# Shaping a nanobody against an Arm DNA-binding domain

A lysine near the N-terminus, with its long, positively charged side chain, marks this site on a bacterial Arm DNA-binding domain-containing protein. The binder was a 125-residue nanobody, numbered sequentially rather than by an antibody scheme. All structures and binding outcomes here were computed, not measured.

Target: MPKRTVPLTDIQVRNIKPQQKEIKLFDGGGLFLLVTPAGGKLWRLKYRFDGKDKKLSFGAYPEISLLAARQKRDEARA

Starting nanobody: QVQLVESGGGLVQAGGSLRLACIASGRTSSLYAMAWFRQAPGKEREFVAAILVNYDITYYGESVKGRFTISRDNAKNTVYLQMNRLKPEDTAVYFCAADADDEGFSTEPKDFDFWGQGTQVTVSS

Predicted structure:
């Protein structure tokens, strides 16, 4: 069964601090925030195509807001 | 391949405090989240609190927010639930659970791979 992921909040995205290793925080529907050790906050969409895992990049927070990233996810999944 | 053992349950008067512990053993390096659920008689298991392993990110159920605190001792593979200002409504069997799936966090019991046997918490009025 598909996992029902707890969505991110604006506060979580804004306040998350980088760590020694990458952090992946999922919002649901394959959308996640990648927090790099250097402090980058990058929006990615994980999806399956032809039996393989694929990823799209939607840009970086804060230029791309959580709401905008969700809109990009929904458009890409349609 | 992961075993979870709860401790710290017992009988306490309303307004009191208890601290639960969950010790994880086995192949614990793959865990993504550890959580507490509870089940009162005649009710479904209810999400209480969770912590994402390695990230110090915590989540709380609405009925316990502000009263319960989840924490983790990285050195001991142990998660704690500090329960303050306990109410009779908090009476339940408390279960520790763990999730190895790193594709998102869920509060649904069916999404957790490993479970402890539970520890009884009884809050008297």
């Amino acid at each position: 069964m598909p996992k029902r992921t707890v969505p991110l909040t604006d506060i979580q995205v804004r306040n998350i601090k980088p760590q020694q290793k990458e952090i992946k925080l999922f919002d649901g529907g394959g959308l996640f925030l990648l927090v790099t050790p250097a402090g980058g906050k990058l929006w990615r969409l994980k999806y399956r195509f032809d039996g393989k895992d694929k990823k799209l990049s939607f840009g970086a927070y804060p230029e791309i807001s959580l709401l905008a990233a969700r809109q990009k996810r929904d458009e890409a999944r349609a | 391949q992961v075993q979870l053992v709860e401790s710290g349950g017992g009988l306490v008067q309303a307004g009191g405090s208890l601290r639960l512990a969950c010790i994880a053993s086995g192949r614990t390096s793959s865990l993504y989240a550890m959580a507490w659920f509870r089940q009162a008689p005649g009710k479904e298991r209810e999400f209480v609190a969770a912590i994402l392993v390695n990230y110090d990110i915590t989540y709380y159920g609405e009925s316990v927010k502000g009263r319960f605190t989840i924490s983790r001792d990285n050195a001991k593979n142990t998660v704690y639930l500090q329960m303050n200002r306990l109410k009779p409504e908090d009476t339940a069997v408390y279960f520790c659970a763990a999730d190895a799936d790193d594709e998102g966090f869920s509060t649904e019991p069916k999404d957790f791979d490993f479970w402890g046997q539970g520890t009884q918490v009884t809050v008297s009025s």

Initially, the nanobody's CDR3 loop met the target's Lys3, Arg4, Val6, Phe26 and Lys46, while CDR2 lay against Val6, Gln12, Ile16, Ile23 and Leu25. Every replacement was made in the nanobody, on the running best.

## 1. N54Q and D99V

Asn54 in CDR2 grazed the target's Gln19, and Asp99 in CDR3 formed a salt bridge with its Lys3. Predicted affinity rose, and this variant became the running best. Gln54 brushed the target's Glu22 and Ile23, while Val99 made no steady contact. The nanobody's Tyr32 gained packing and a backbone hydrogen bond at the target's Phe26, perhaps outweighing the salt bridges lost from positions 99 and 103.

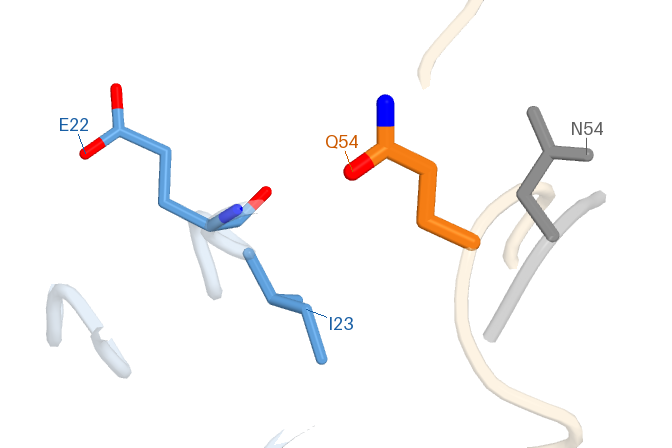
N54Q beside Glu22 and Ile23, with the old side chain gray, the new one orange and target residues blue. In every panel, a dashed line is a polar contact in that particular model; the text follows the consensus of the predictions, so the two can differ.

## 2. G104Y and S106L

In CDR3, Gly104 made a backbone hydrogen bond to the target's Lys3, and Ser106 packed against that lysine. The pair was predicted to impair binding severely and was dropped. No reliable pose emerged. Glycine permits backbone shapes that other residues resist, so tyrosine may have distorted the loop, though Leu106 could also have been responsible.

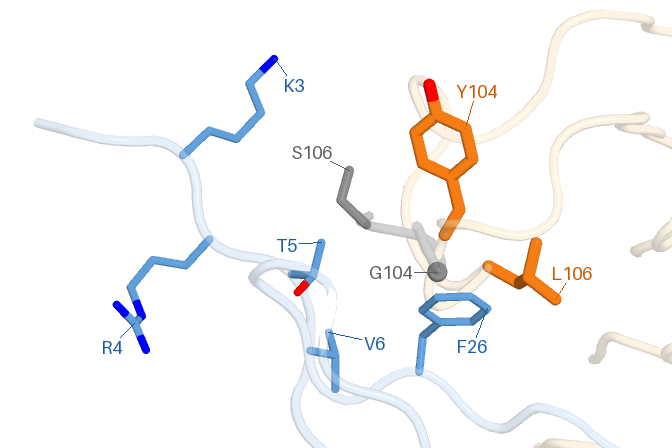
G104Y and S106L near the target's Lys3, Arg4, Thr5, Val6 and Phe26.

## 3. I57F and T107P

Ile57 in CDR2 rested on the target's Leu25, and Thr107 in CDR3 skimmed its Val6. Predicted affinity held roughly steady, so the running best stayed. Phe57 packed on the target's Gln12 and Ile16 instead, and Pro107 still skimmed Val6. The nanobody's Tyr59 gained a hydrogen bond to Gln12, but its Asp111 left Lys3, so gains and losses may have cancelled.

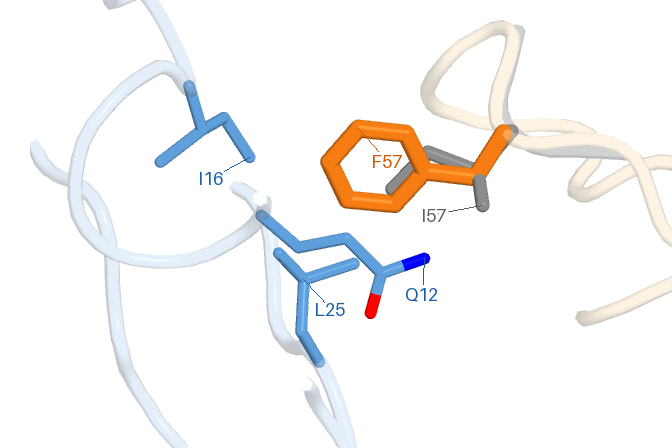
I57F among the target's Gln12, Ile16 and Leu25.

## 4. I57F and V99D

Ile57 again started on the target's Leu25, while Val99 had no steady partner. This combination was predicted to improve binding, and both replacements were carried forward. Phe57 spanned the target's Gln12, Ile16 and Leu25, Asp99 recovered its salt bridge with Lys3, and the nanobody's Tyr59 hydrogen-bonded to Gln12. Broader hydrophobic coverage and restored charge pairing probably both contributed.

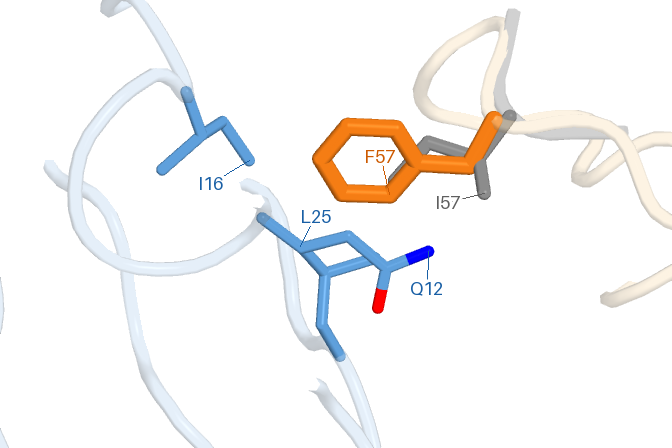
I57F with the target's Gln12, Ile16 and Leu25.

## 5. F57L and G104D

Phe57 covered the target's Gln12, Ile16 and Leu25, and Gly104 bonded to Lys3 through its backbone. Predicted affinity fell sharply, and the variant was discarded. Its placement on the target was uncertain. Leucine offers less surface than phenylalanine, and even an acidic side chain may not fit at position 104 of this basic site.

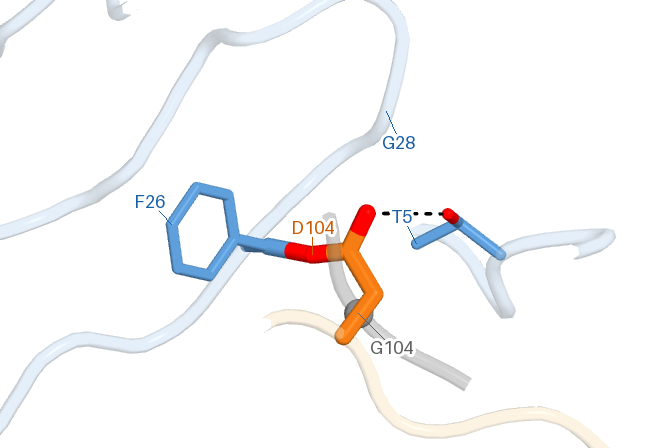
G104D near the target's Thr5, Phe26 and Gly28.

## 6. Y55F and F57L

In the running best, Tyr55 of CDR2 packed on the target's Ile16, Gln19 and Ile23 and hydrogen-bonded to the Lys17 backbone, while Phe57 covered the adjoining patch. These replacements were expected to hurt badly and were not kept. Phe55 touched Ile16, Ile23 and Leu25 but lacked the hydroxyl for that bond. Leu57 no longer reached Ile16, and the nanobody's Gln54 lost a hydrogen bond to the target's Lys24 backbone. Together, these losses plausibly loosened CDR2.

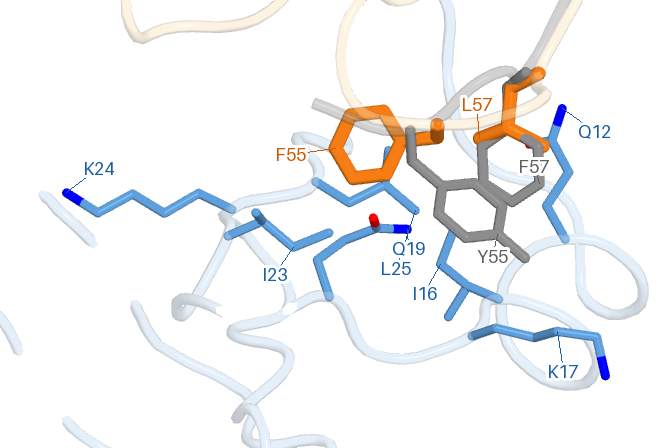
Y55F and F57L beside the target's Gln12, Ile16, Lys17, Ile23 and Leu25.

## 7. D102Y and E103K

Within CDR3, Asp102 formed a salt bridge with the target's Lys46, and Glu103 made a backbone hydrogen bond to Thr5. The variant was predicted to diminish binding greatly and was set aside. Tyr102 found no steady partner, whereas Lys103 kept the backbone bond. Losing the bridge and adding positive charge near a basic surface were the likely costs.

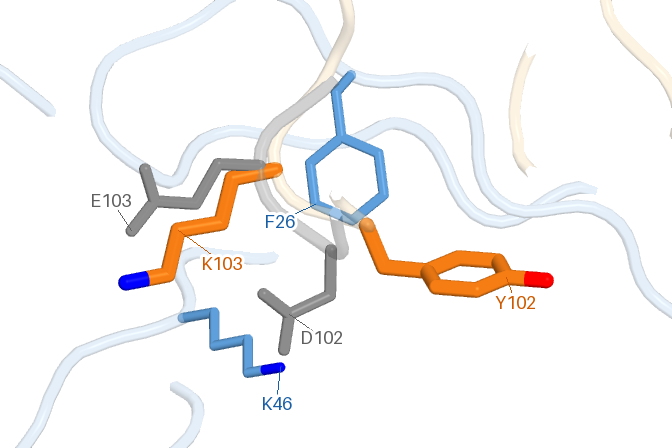
E103K and D102Y near the target's Phe26 and Lys46.

## 8. L31I and D56G

Neither Leu31 in CDR1 nor Asp56 in CDR2 touched the target consistently. Predicted affinity fell, leaving the running best in place. The new residues made no steady contact either, so contacts did not explain the result. Altered loop shape or flexibility was one possibility.

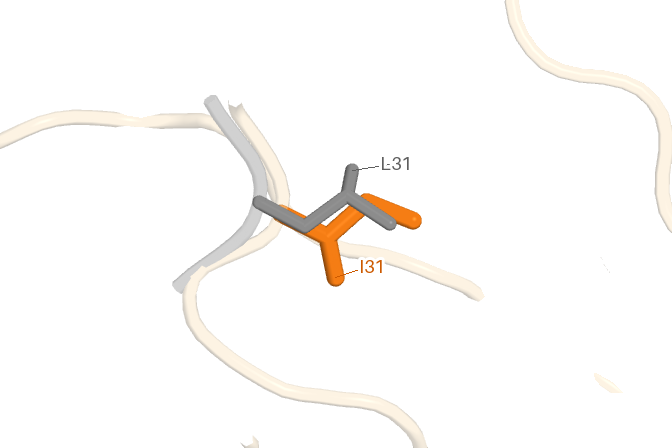
L31I, with no target residue close enough to be drawn.

## 9. Y55T and F105M

Tyr55 lay on the target's Ile16, Gln19 and Ile23, while Phe105 in CDR3 packed on Val6 and paired with it backbone to backbone. Predicted affinity fell steeply, and neither replacement was retained. Met105 preserved both interactions, but Thr55 touched only Ile16. The nanobody's Gln54 switched hydrogen-bonding partners, and its Tyr32 lost the target's Phe26. Reduced hydrophobic coverage may have been the cost.

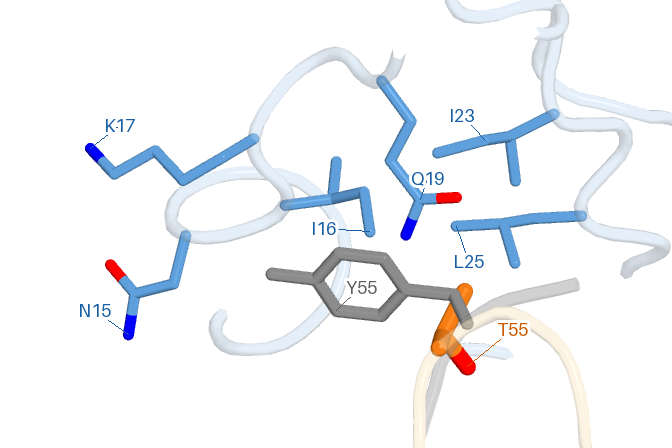
Y55T near the target's Ile16, Lys17, Gln19 and Ile23.

## 10. F57S and E108W

Phe57 sat on the target's Gln12, Ile16 and Leu25, while Glu108 in CDR3 only brushed Arg4. The pair was expected to hurt substantially and was dropped. The complex could not be modelled with confidence. Small, polar serine would probably leave the hydrophobic patch uncovered, although bulky Trp108 may also have interfered.

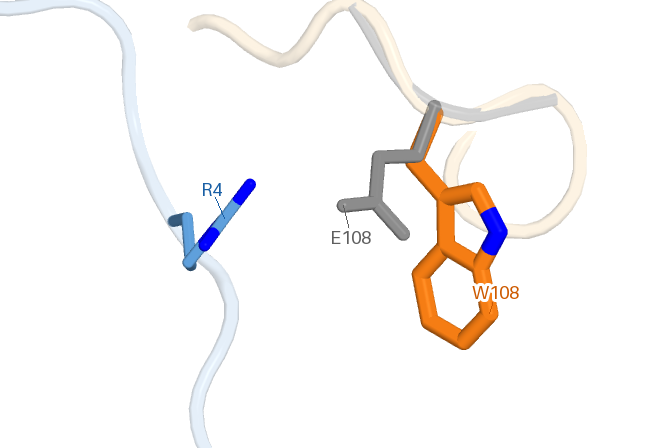
E108W beside the target's Arg4, with the variant laid onto the earlier design's pose.

## 11. Y55I and S106Q

Tyr55 contacted the target's Ile16, Lys17, Gln19 and Ile23, and Ser106 leaned on Lys3. These replacements were predicted to impair binding markedly, so the running best stood. Ile55 kept only Gln19 and Ile23, while Gln106 stayed on Lys3 and hydrogen-bonded to Thr5. Several polar contacts rearranged, and the nanobody's Tyr59 lost its bond to Gln12. The new bonds apparently could not offset a shifted CDR2.

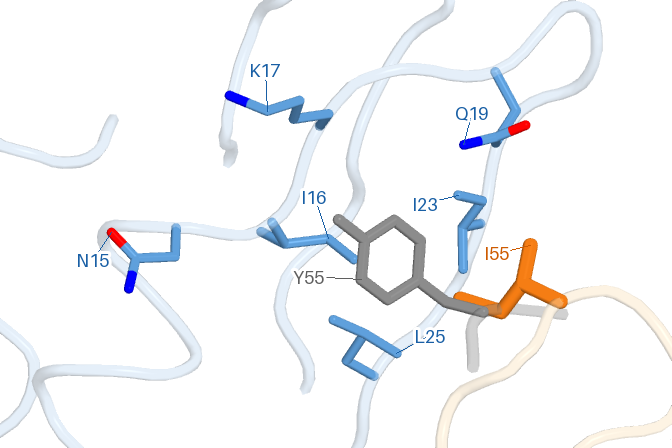
Y55I near the target's Ile16, Gln19, Ile23 and Leu25.

## 12. Y55R and D99K

Tyr55 covered the target's Ile16 and Ile23, and Asp99 paired with Lys3. Predicted affinity fell a long way, and the variant was abandoned. No dependable pose was found. Variant 1 had tolerated a neutral residue at 99, but lysine could repel the target's Lys3, and Arg55 would bring charge onto a hydrophobic patch.

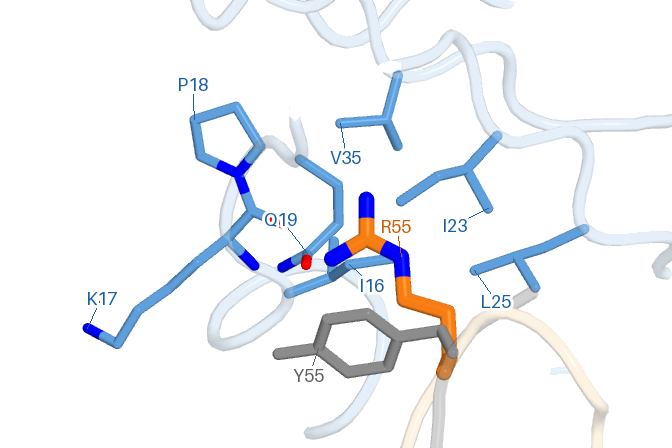
Y55R near the target's Ile16, Lys17, Gln19 and Ile23, with the variant laid onto the earlier design's pose.

## 13. F57Q and Y59D

Phe57 packed on the target's Gln12, Ile16 and Leu25, while Tyr59, also in CDR2, packed on Val6 and hydrogen-bonded to Gln12. The pair was predicted to diminish binding severely and was not kept. The binding geometry remained unresolved. Trading both rings for polar side chains probably removed much of the loop's hydrophobic packing.

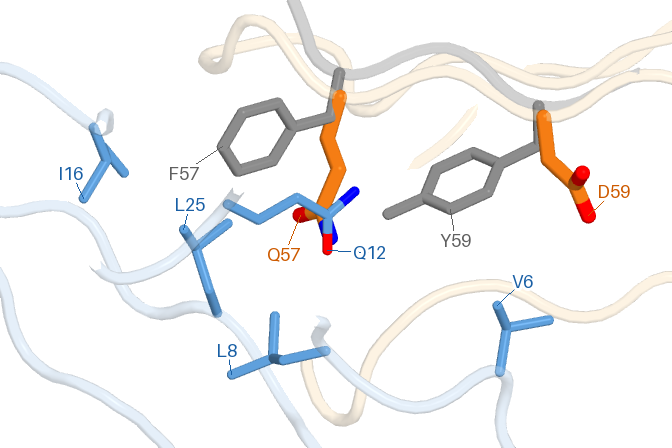
F57Q and Y59D near the target's Val6, Gln12, Ile16 and Leu25, with the variant laid onto the earlier design's pose.

## 14. Y59L and E108R

Tyr59 linked the target's Val6 and Gln12, and Glu108 lightly touched Arg4. Predicted affinity fell heavily, and both replacements were discarded. Leu59 kept Val6 but could not hydrogen-bond to Gln12, and the nanobody's Gln54 lost Ile23 and Lys24. Arg108 packed on the target's Arg4 and bonded to the Pro2 backbone, yet placing like charges together may have cost more than it gained.

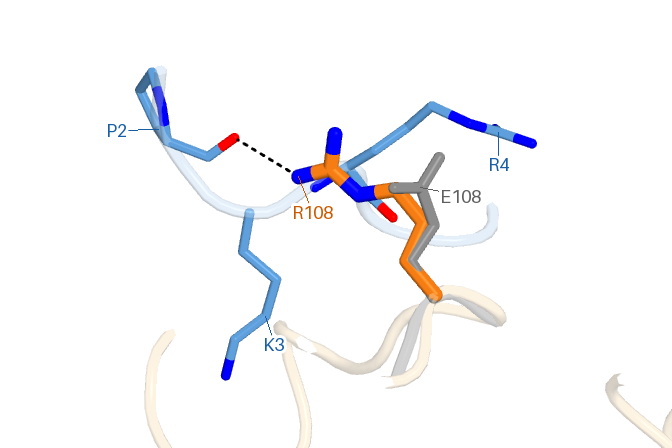
E108R beside the target's Pro2, Lys3 and Arg4.

## 15. Y59F and G104Y

Tyr59 touched the target's Val6 and offered its hydroxyl to Gln12, while Gly104's backbone held Lys3. This variant was expected to hurt greatly and was dropped. As with the earlier replacements of Gly104, no trustworthy pose appeared. That pattern suggested a need for glycine, though the missing hydroxyl at 59 could have contributed.

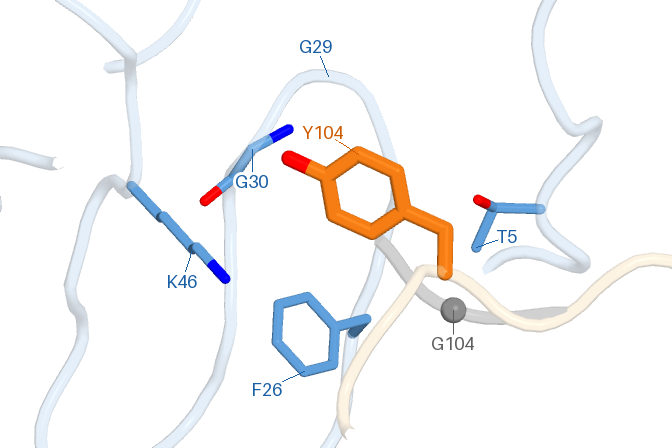
G104Y near the target's Thr5, Phe26, Gly29, Gly30 and Lys46.

## 16. Y55V and D102E

Tyr55 packed on the target's Ile16, Gln19 and Ile23 and bonded to the Lys17 backbone, while Asp102 paired with Lys46. The replacements were predicted to boost binding, making this the running best. Val55 retained Ile16 and Ile23, and Glu102 kept the salt bridge. The nanobody's Gln54 traded its bond to Lys24 for bonds to Gln19 and Glu22. Compact packing or glutamate's longer reach may have helped, but neither was tested alone.

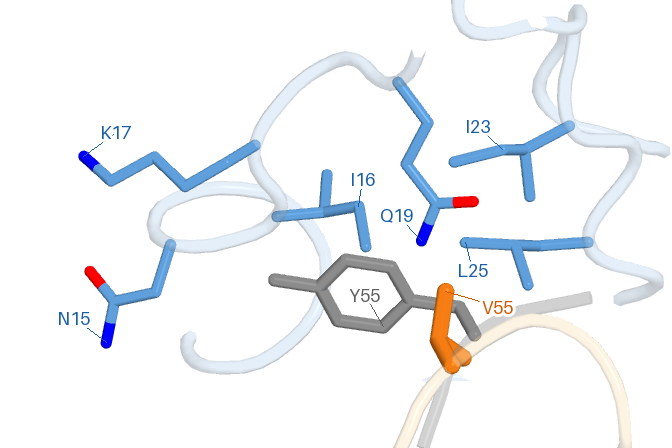
Y55V near the target's Ile16, Gln19, Ile23 and Leu25.

## What the target wants

The best design overall carried N54Q, Y55V, I57F and D102E. Its interface was modelled confidently, and its predicted affinity was far above that of the start.

Final nanobody: QVQLVESGGGLVQAGGSLRLACIASGRTSSLYAMAWFRQAPGKEREFVAAILVQVDFTYYGESVKGRFTISRDNAKNTVYLQMNRLKPEDTAVYFCAADADEEGFSTEPKDFDFWGQGTQVTVSS

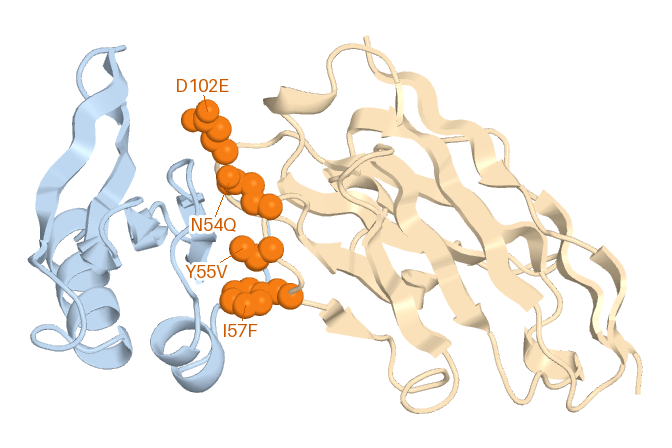
The whole final complex, with the target pale blue, the nanobody pale orange and side chains that differ from the start as orange spheres.

The predictions favored an acidic CDR3, with Asp99 and Asp101 facing the target's Lys3 and an acid at 102 facing Lys46. The backbone of nanobody residues 103 to 105 bonded to the target's Lys3, Thr5 and Val6, with glycine at 104 and Phe105 packing on Val6.

In CDR2, they favored phenylalanine at 57 over the target's Ile16 and Leu25, tyrosine at 59 for Val6 and Gln12, and glutamine at 54 for hydrogen bonds to Gln19 and Glu22. Valine or tyrosine at 55 covered Ile16 and Ile23, although similar residues fared poorly in other pairings. In CDR1, Tyr32 held the target's Phe26.

The predictions argued against adding positive charge to CDR3, replacing Gly104, or giving up the rings at 57 and 59. Because replacements always came in pairs, each of these preferences remained an inference.